User: The target is a bacterial cytoplasmic protein with this sequence: MSSFGQQNGIDFSVDTNNLYREEGITDLKVASIRHLIPIKLDGSDDKTREAVFVGHTQLMSPSGPVPIQCALESKDLAGAVAEFPDAMNKAVEQLIEEARKHHQEQESRIVVPGRDTGGSGIIM

The starting minibinder, 92 residues long, is: SLYEIAERLEEFIENNDFSEESRVFLELLLLLLRIYIAAGGIVFSPGYEGYSAEDIRNNVERILSARSVEEVERYLASSSRFSRAVRRVLRQ

Predicted complex (target, then binder):
Amino acid sequence: MSSFGQQNGIDFSVDTNNLYREEGITDLKVASIRHLIPIKLDGSDDKTREAVFVGHTQLMSPSGPVPIQCALESKDLAGAVAEFPDAMNKAVEQLIEEARKHHQEQESRIVVPGRDTGGSGIIM
Amino acid sequence: SLYEIAERLEEFIENNDFSEESRVFLELLLLLLRIYIAAGGIVFSPGYEGYSAEDIRNNVERILSARSVEEVERYLASSSRFSRAVRRVLRQ
């Protein structure tokens, strides 16, 4: 067997077909919006790809600060700002559902006798 | 270590009969702890103060040292916007 699976170095090559100029927009209170503007390698706008907006916020909870983010569907800043409240509320609901679902999956887990036997229980 | 604390918290959640609301908050705390471990920290948005590994550890240790399920649930009780969102989701 050759050593092909152990290539030297981490590949840090930039994907020149997936470049964006990023603008950060915030109200210094609740919203942080990343505006990703597609560009070509020469720095000019790439009009063949659509801009992306990503919304971010944080909410304090008894569990600590909860980071919330999601992509926004709007293609301009005014639309992204208008969409932000509903998008963040939906992202919060999805996170809560994922937390609820994770616990329900743990309750359904089948316990196999002897799986972690022998004190140490190390398998492999 | 934070990994051992995460395992203890996970077992704590599984081995006790918490209300559904309290379980959601405990699962979120476990999620926050695991994000911190994986990323080596949490970077907060402008307008929020930082939340350190020591704050996370202290929060988990307080919960794990509670004398009863009722004490944990009292600690987790809140009227915050986030807690009201949790209650809304659970009633759907």

Where does it sit?

Advisor: It lies against a target helix bearing Leu95, Ile96, Ala99 and His103, and a neighbouring stretch of strand and loop from Gln58 to Val66. The binder's second and fifth helices supply much of the contact. All structures and outcomes here come from a structure prediction model, with no experimental check.

User: Taking that binder as the baseline, what does changing its tyrosine 51 to phenylalanine do?

Advisor: The design underperforms in silico. Binder Tyr51, in a loop, rests on target Gly64 and Pro65. Phenylalanine keeps the ring but lacks the hydroxyl, so that polar group may matter, though the variant has no reliable pose to confirm it.

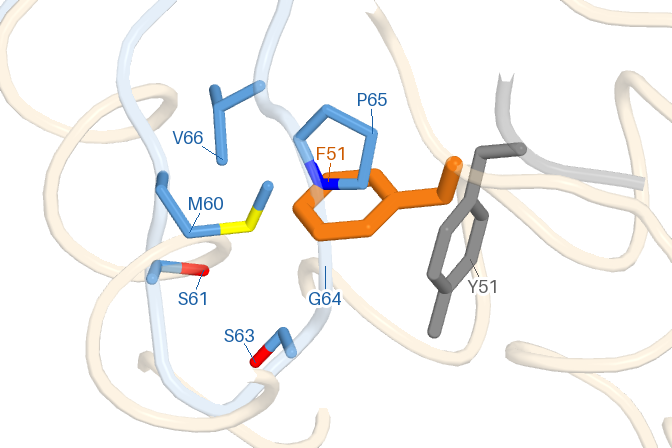
Tyrosine 51 to phenylalanine, overlaid on the baseline pose near target Gly64 and Pro65, with the old side chain gray, the new one orange and target residues blue. These views use one predicted model apiece and draw its polar contacts as dashes; the description keeps to bonds found in a majority of the models.

User: What about asparagine 59 to arginine, in the third helix?

Advisor: Predicted binding is weaker. Binder Asn59 only grazes target Pro62, Ser63 and Gly64. Arginine is longer and charged, but its placement is uncertain, and the contacts don't explain the loss.

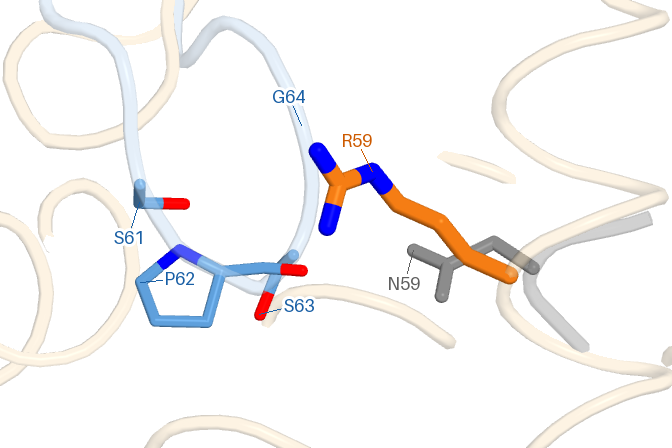
Asparagine 59 to arginine, overlaid on the baseline pose beside target Pro62, Ser63 and Gly64.

User: And valine 86 to arginine, in the fifth helix?

Advisor: That is a predicted loss. Binder Val86 sits against target Ile96, a pairing of nonpolar side chains. A long, charged residue probably suits that spot poorly.

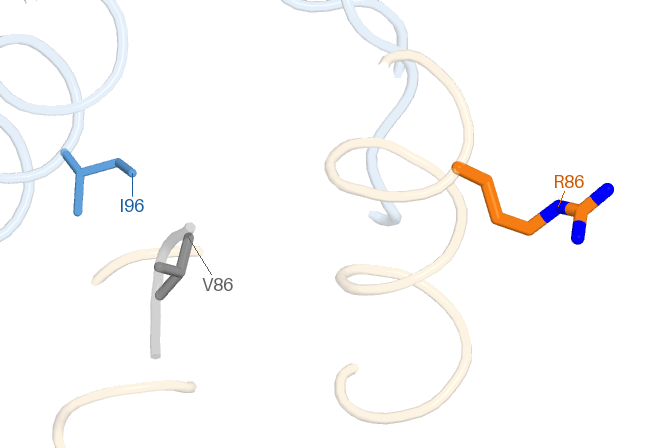
Valine 86 to arginine, overlaid on the baseline pose next to target Ile96.

User: Suppose we pair serine 80 to leucine with serine 83 to tyrosine?

Advisor: Together they are predicted to weaken binding. The binder's loop residue Ser80 brushes target Met60, and Ser83 in its fifth helix brushes target Pro62. Larger side chains may crowd this edge, but no dependable pose emerges.

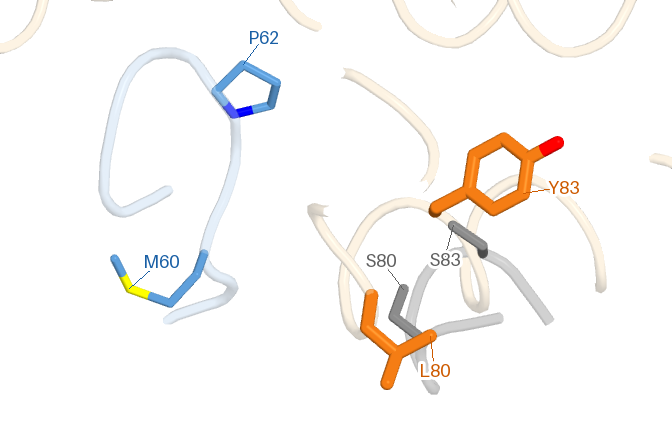
Serine 80 to leucine and serine 83 to tyrosine, with target Met60 and Pro62.

User: How do phenylalanine 25 to leucine and glutamate 27 to lysine fare, in the second helix?

Advisor: The pair underperforms in silico. Binder Phe25 lies on target Pro62, with a backbone hydrogen bond to Ser63. Binder Glu27 touches target Ala99 and His103 and hydrogen-bonds to His102. Losing the ring or reversing the charge could each be responsible.

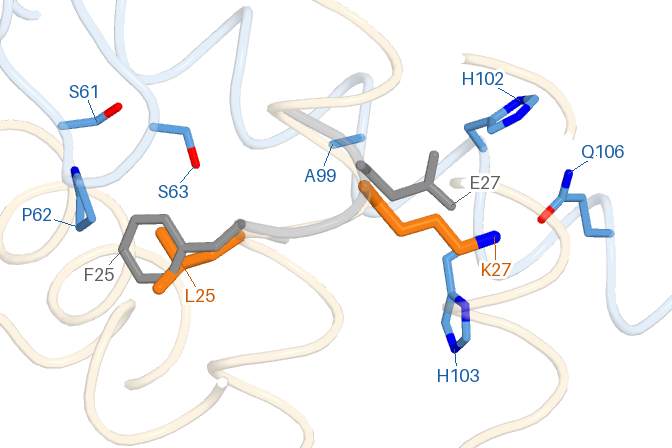
Phenylalanine 25 to leucine and glutamate 27 to lysine, with target Pro62, Ser63, His102 and His103.

User: What of leucine 28 to lysine with serine 45 to leucine?

Advisor: Binding is predicted to weaken. Binder Leu28, in the second helix, meets target Leu95, while binder Ser45, in a loop, skims target Gln58. A charge beside Leu95 is a plausible cost, although the replacements can't be separated.

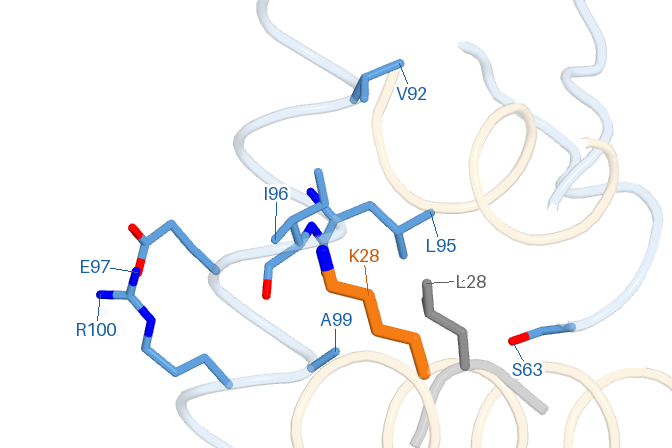
Leucine 28 to lysine, overlaid on the baseline pose near target Leu95, Ile96 and Ala99.

User: And leucine 28 to isoleucine with asparagine 59 to arginine?

Advisor: This design outperforms the baseline in silico and replaces it, with both changes kept. Binder Ile28 stays nonpolar but contacts target Ser63 and Ala99 instead of Leu95. Binder Arg59 settles against target Gly64, and binder Tyr48 picks up target His56 and Thr57. Since Arg59 alone was a predicted loss, the gain seems to need Ile28, either by itself or in combination.

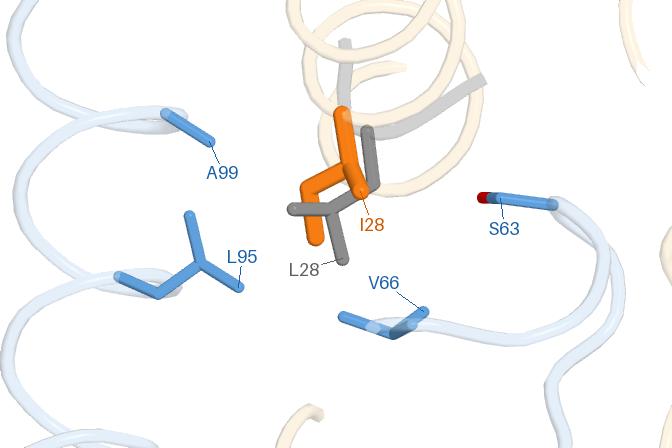
Leucine 28 to isoleucine, with target Ser63, Val66, Leu95 and Ala99.

User: From there, what about phenylalanine 82 to glutamine with arginine 91 to glutamine?

Advisor: The predicted loss is large. Both are in the binder's fifth helix, where Phe82 nestles among target Leu59, Ser61, Val66, Val92 and Ile96, while Arg91 makes no lasting contact. Putting a polar amide into that mostly hydrophobic pocket is the likelier cause, though it isn't tested alone.

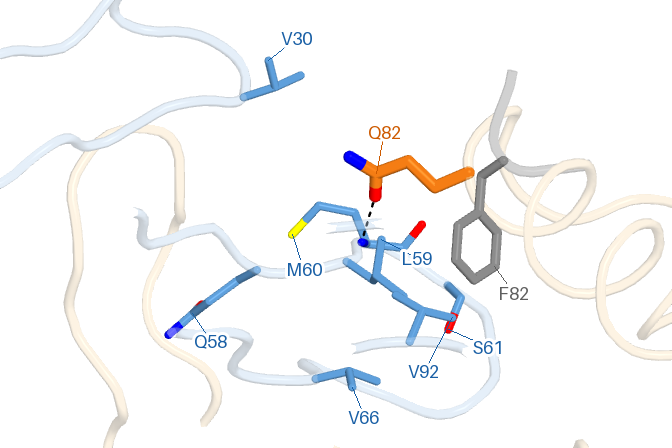
Phenylalanine 82 to glutamine, with target Leu59, Ser61, Val66 and Val92.

User: How about glutamate 10 to leucine with valine 89 to asparagine?

Advisor: Predicted binding is much weaker. Binder Glu10, in the first helix, hydrogen-bonds to target Gln106, which leucine's side chain cannot do. Binder Val89, in the fifth, leans on target Ile96 and Glu97, and its backbone bonds to Arg100. Asparagine is more polar and less favourable in helices, so either replacement could hurt.

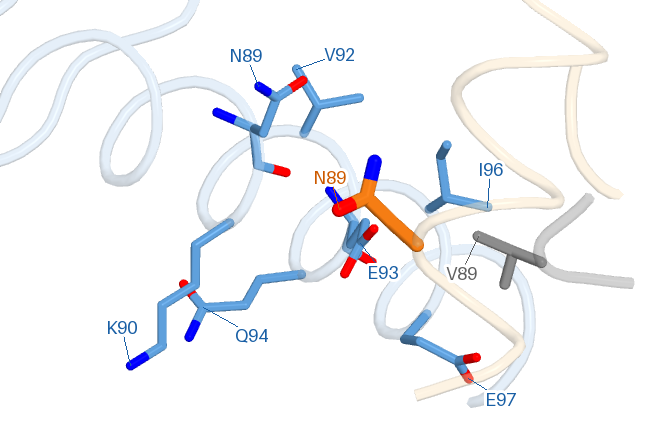
Valine 89 to asparagine, overlaid on the baseline pose near target Glu93, Ile96 and Glu97.

User: What happens with glutamate 27 to aspartate and arginine 59 to isoleucine?

Advisor: The design underperforms badly in silico. Aspartate keeps binder Glu27's charge but may be too short to reach target His102. Isoleucine lacks the reach and polar tip of binder Arg59, which lies by target Gly64. Their shares of the loss are unknown.

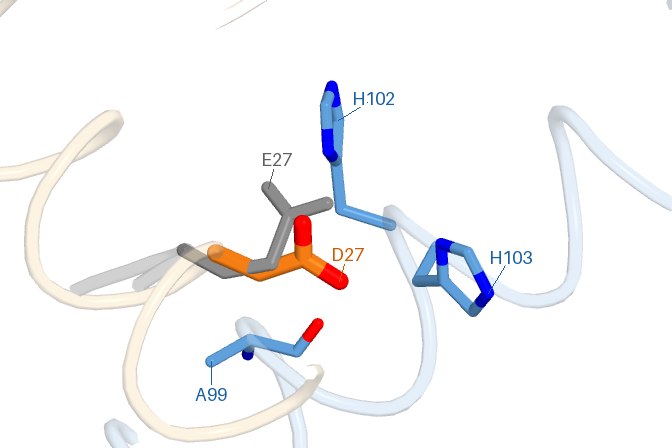
Glutamate 27 to aspartate, overlaid on the baseline pose beside target Ala99, His102 and His103.

User: And arginine 59 to glutamine with valine 89 to leucine?

Advisor: These are predicted to weaken binding sharply. Glutamine removes the binder's charge near target Gly64, and leucine changes the shape presented to target Ile96 and Glu97. Both look modest, and without a trustworthy pose the size of the loss is unexplained.

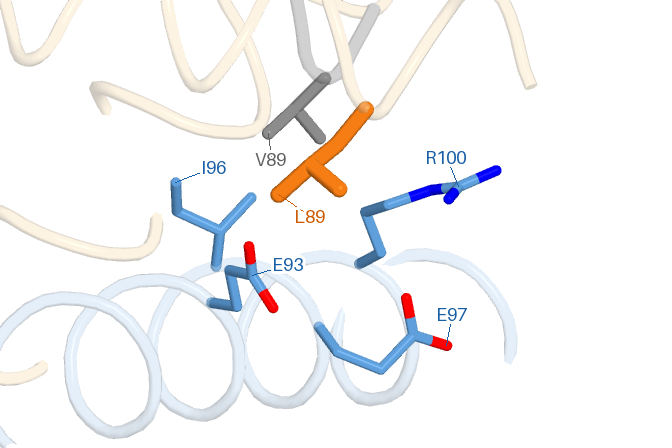
Valine 89 to leucine, with target Glu93, Ile96, Glu97 and Arg100.

User: What about leucine 29 to isoleucine with arginine 88 to leucine?

Advisor: A large predicted loss follows. Binder Leu29, in the second helix, touches target Ser63, and binder Arg88, in the fifth, forms a salt bridge with target Glu93. Leucine cannot keep that bridge, though isoleucine's different branching at 29 may also contribute.

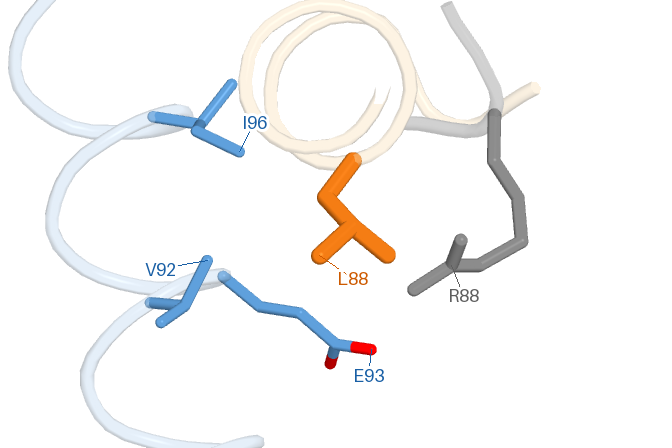
Arginine 88 to leucine, overlaid on the baseline pose near target Val92, Glu93 and Ile96.

User: What does arginine 59 to tyrosine do by itself?

Advisor: It makes predicted binding far weaker. Binder Arg59 rests against target Gly64, and a rigid ring may fit that turn less well than a flexible chain. In this baseline, then, the position matters even when changed alone.

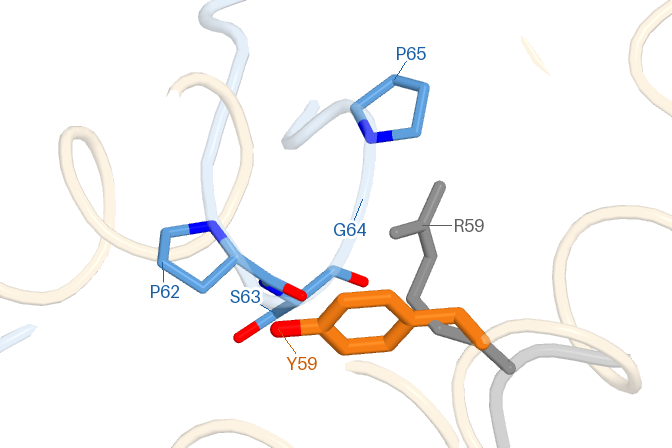
Arginine 59 to tyrosine, overlaid on the baseline pose beside target Ser63, Gly64 and Pro65.

User: And glutamate 10 to arginine with valine 24 to glutamate?

Advisor: In silico, the pair underperforms by a wide margin. It reverses the charge of binder Glu10, the partner of target Gln106. Binder Val24, in the second helix, lightly contacts target Ile96, Ala99 and Arg100. Glutamate might pair with Arg100, but it also brings charge near nonpolar residues and target Glu97. Neither replacement can be singled out.

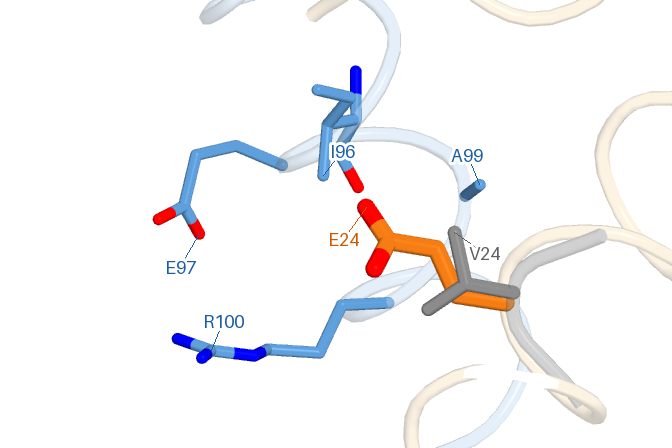
Valine 24 to glutamate, overlaid on the baseline pose near target Ile96, Glu97, Ala99 and Arg100.

User: How does tyrosine 75 to arginine fare, in the fourth helix?

Advisor: It is predicted to strengthen binding and joins the baseline. Binder Tyr75 has no consistent target contact, and arginine only grazes target Pro62, so the effect is probably indirect.

The pose shifts: binder Phe25 gains contact with target Ser61, binder Ile28 reaches target Val66, and binder Arg59 hydrogen-bonds to the backbone of target Pro65. In exchange, target Ser63 loses its hydrogen bond with binder Phe25 and its packing with binder Leu29, and binder Tyr48 leaves target Thr57.

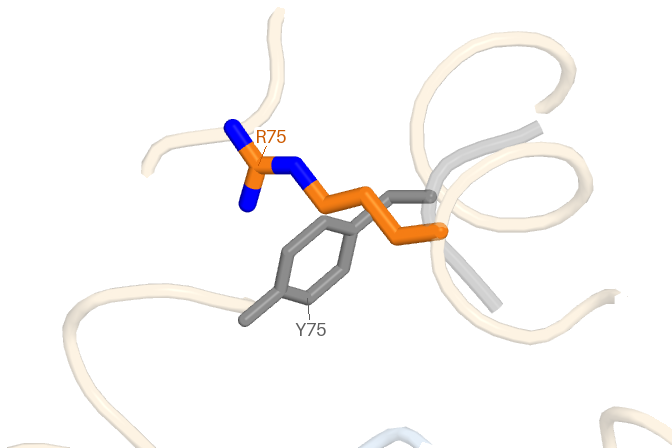
Tyrosine 75 to arginine, with no target residue near enough to be drawn.

User: What about leucine 29 to glutamate?

Advisor: Predicted binding is considerably weaker. Binder Leu29 now only skims target Ser63, whereas glutamate packs against it and forms a hydrogen bond. However, binder Ile28 loses target Val66, and binder Val89 loses target Glu97. The new bond apparently doesn't repay the lost packing or the cost of placing a charge here.

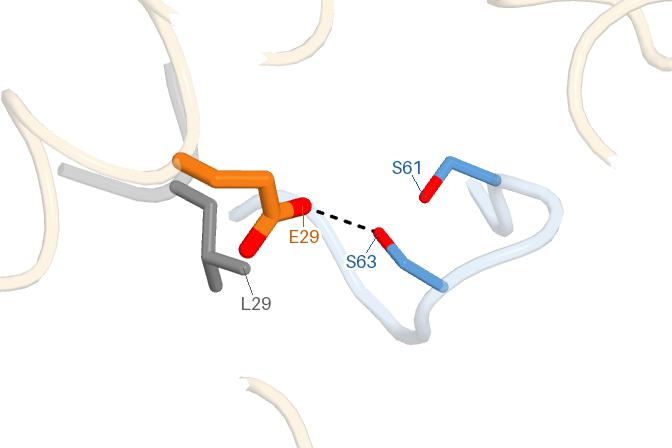
Leucine 29 to glutamate, with target Ser61 and Ser63.

User: And leucine 31 to isoleucine with serine 45 to proline?

Advisor: The result is a predicted gain, and both carry forward. In the binder's second helix, Leu31 touches target Ala99, while Ile31 also reaches target Leu95 and Glu98. Binder Ser45 has no stable contact, but Pro45 lies against target Ser32 and His56 and may stiffen its loop.

The pose shifts again: binder Phe44 meets target Pro67, and binder Tyr48 regains target Thr57 and hydrogen-bonds to the backbone of His56. Neither replacement is tested alone, so the credit stays with the pair.

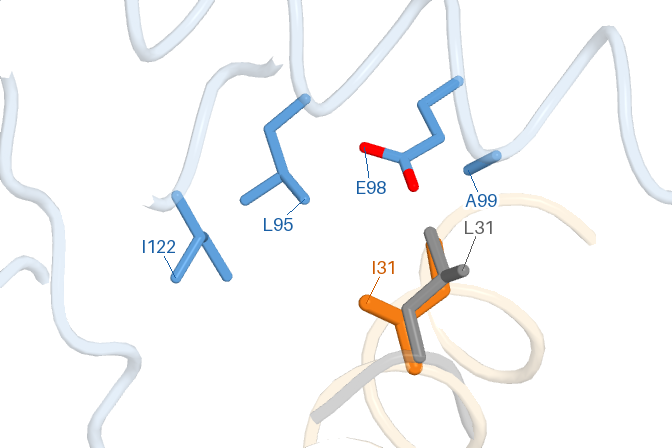
Leucine 31 to isoleucine, with target Leu95, Glu98, Ala99 and Ile122.

User: Which design comes out best?

Advisor: The one carrying Ile28, Ile31, Pro45, Arg59 and Arg75, which far outperforms the start in silico and has a confidently predicted interface: SLYEIAERLEEFIENNDFSEESRVFLEILLILLRIYIAAGGIVFPPGYEGYSAEDIRNRVERILSARSVEEVERRLASSSRFSRAVRRVLRQ

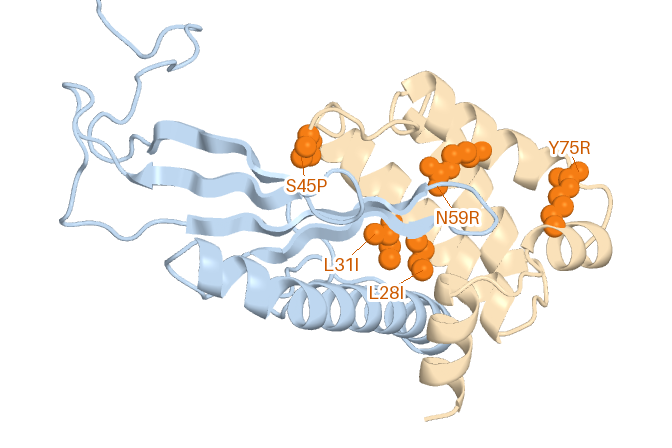
The final complex, with the target pale blue, the binder pale orange and side chains that differ from the start as orange spheres.

User: So what does this target want from a binder?

Advisor: The predictions favor a nonpolar core. Binder Phe82 fills the pocket around target Leu59, Val66 and Val92, with Val86 and Val89 on target Ile96. Binder Ile28 and Ile31 cover target Leu95, Phe25 lies on target Pro62, and Ile35 reaches target Ile122 and Met124.

Along the target's strands and loop, they favor rings and hydrogen-bond donors: binder Pro45 and Tyr48 at target His56, Tyr51 bonding to target Gln58, and Arg59 bonding to the backbone of target Ser63 and Pro65. Binder Glu27 and Arg34 supply polar partners for target His102. Arg59 is favored only in the context of Ile28, and Arg75 seems to help indirectly.

The clearest things to avoid, from single replacements, are arginine at binder position 86, glutamate at 29, tyrosine at 59 and phenylalanine at 51. Paired replacements also caution against polar residues at 28, 82 or 89, extra bulk at 80 and 83, and giving up Glu10, Glu27 or Arg88, though none of those effects is isolated.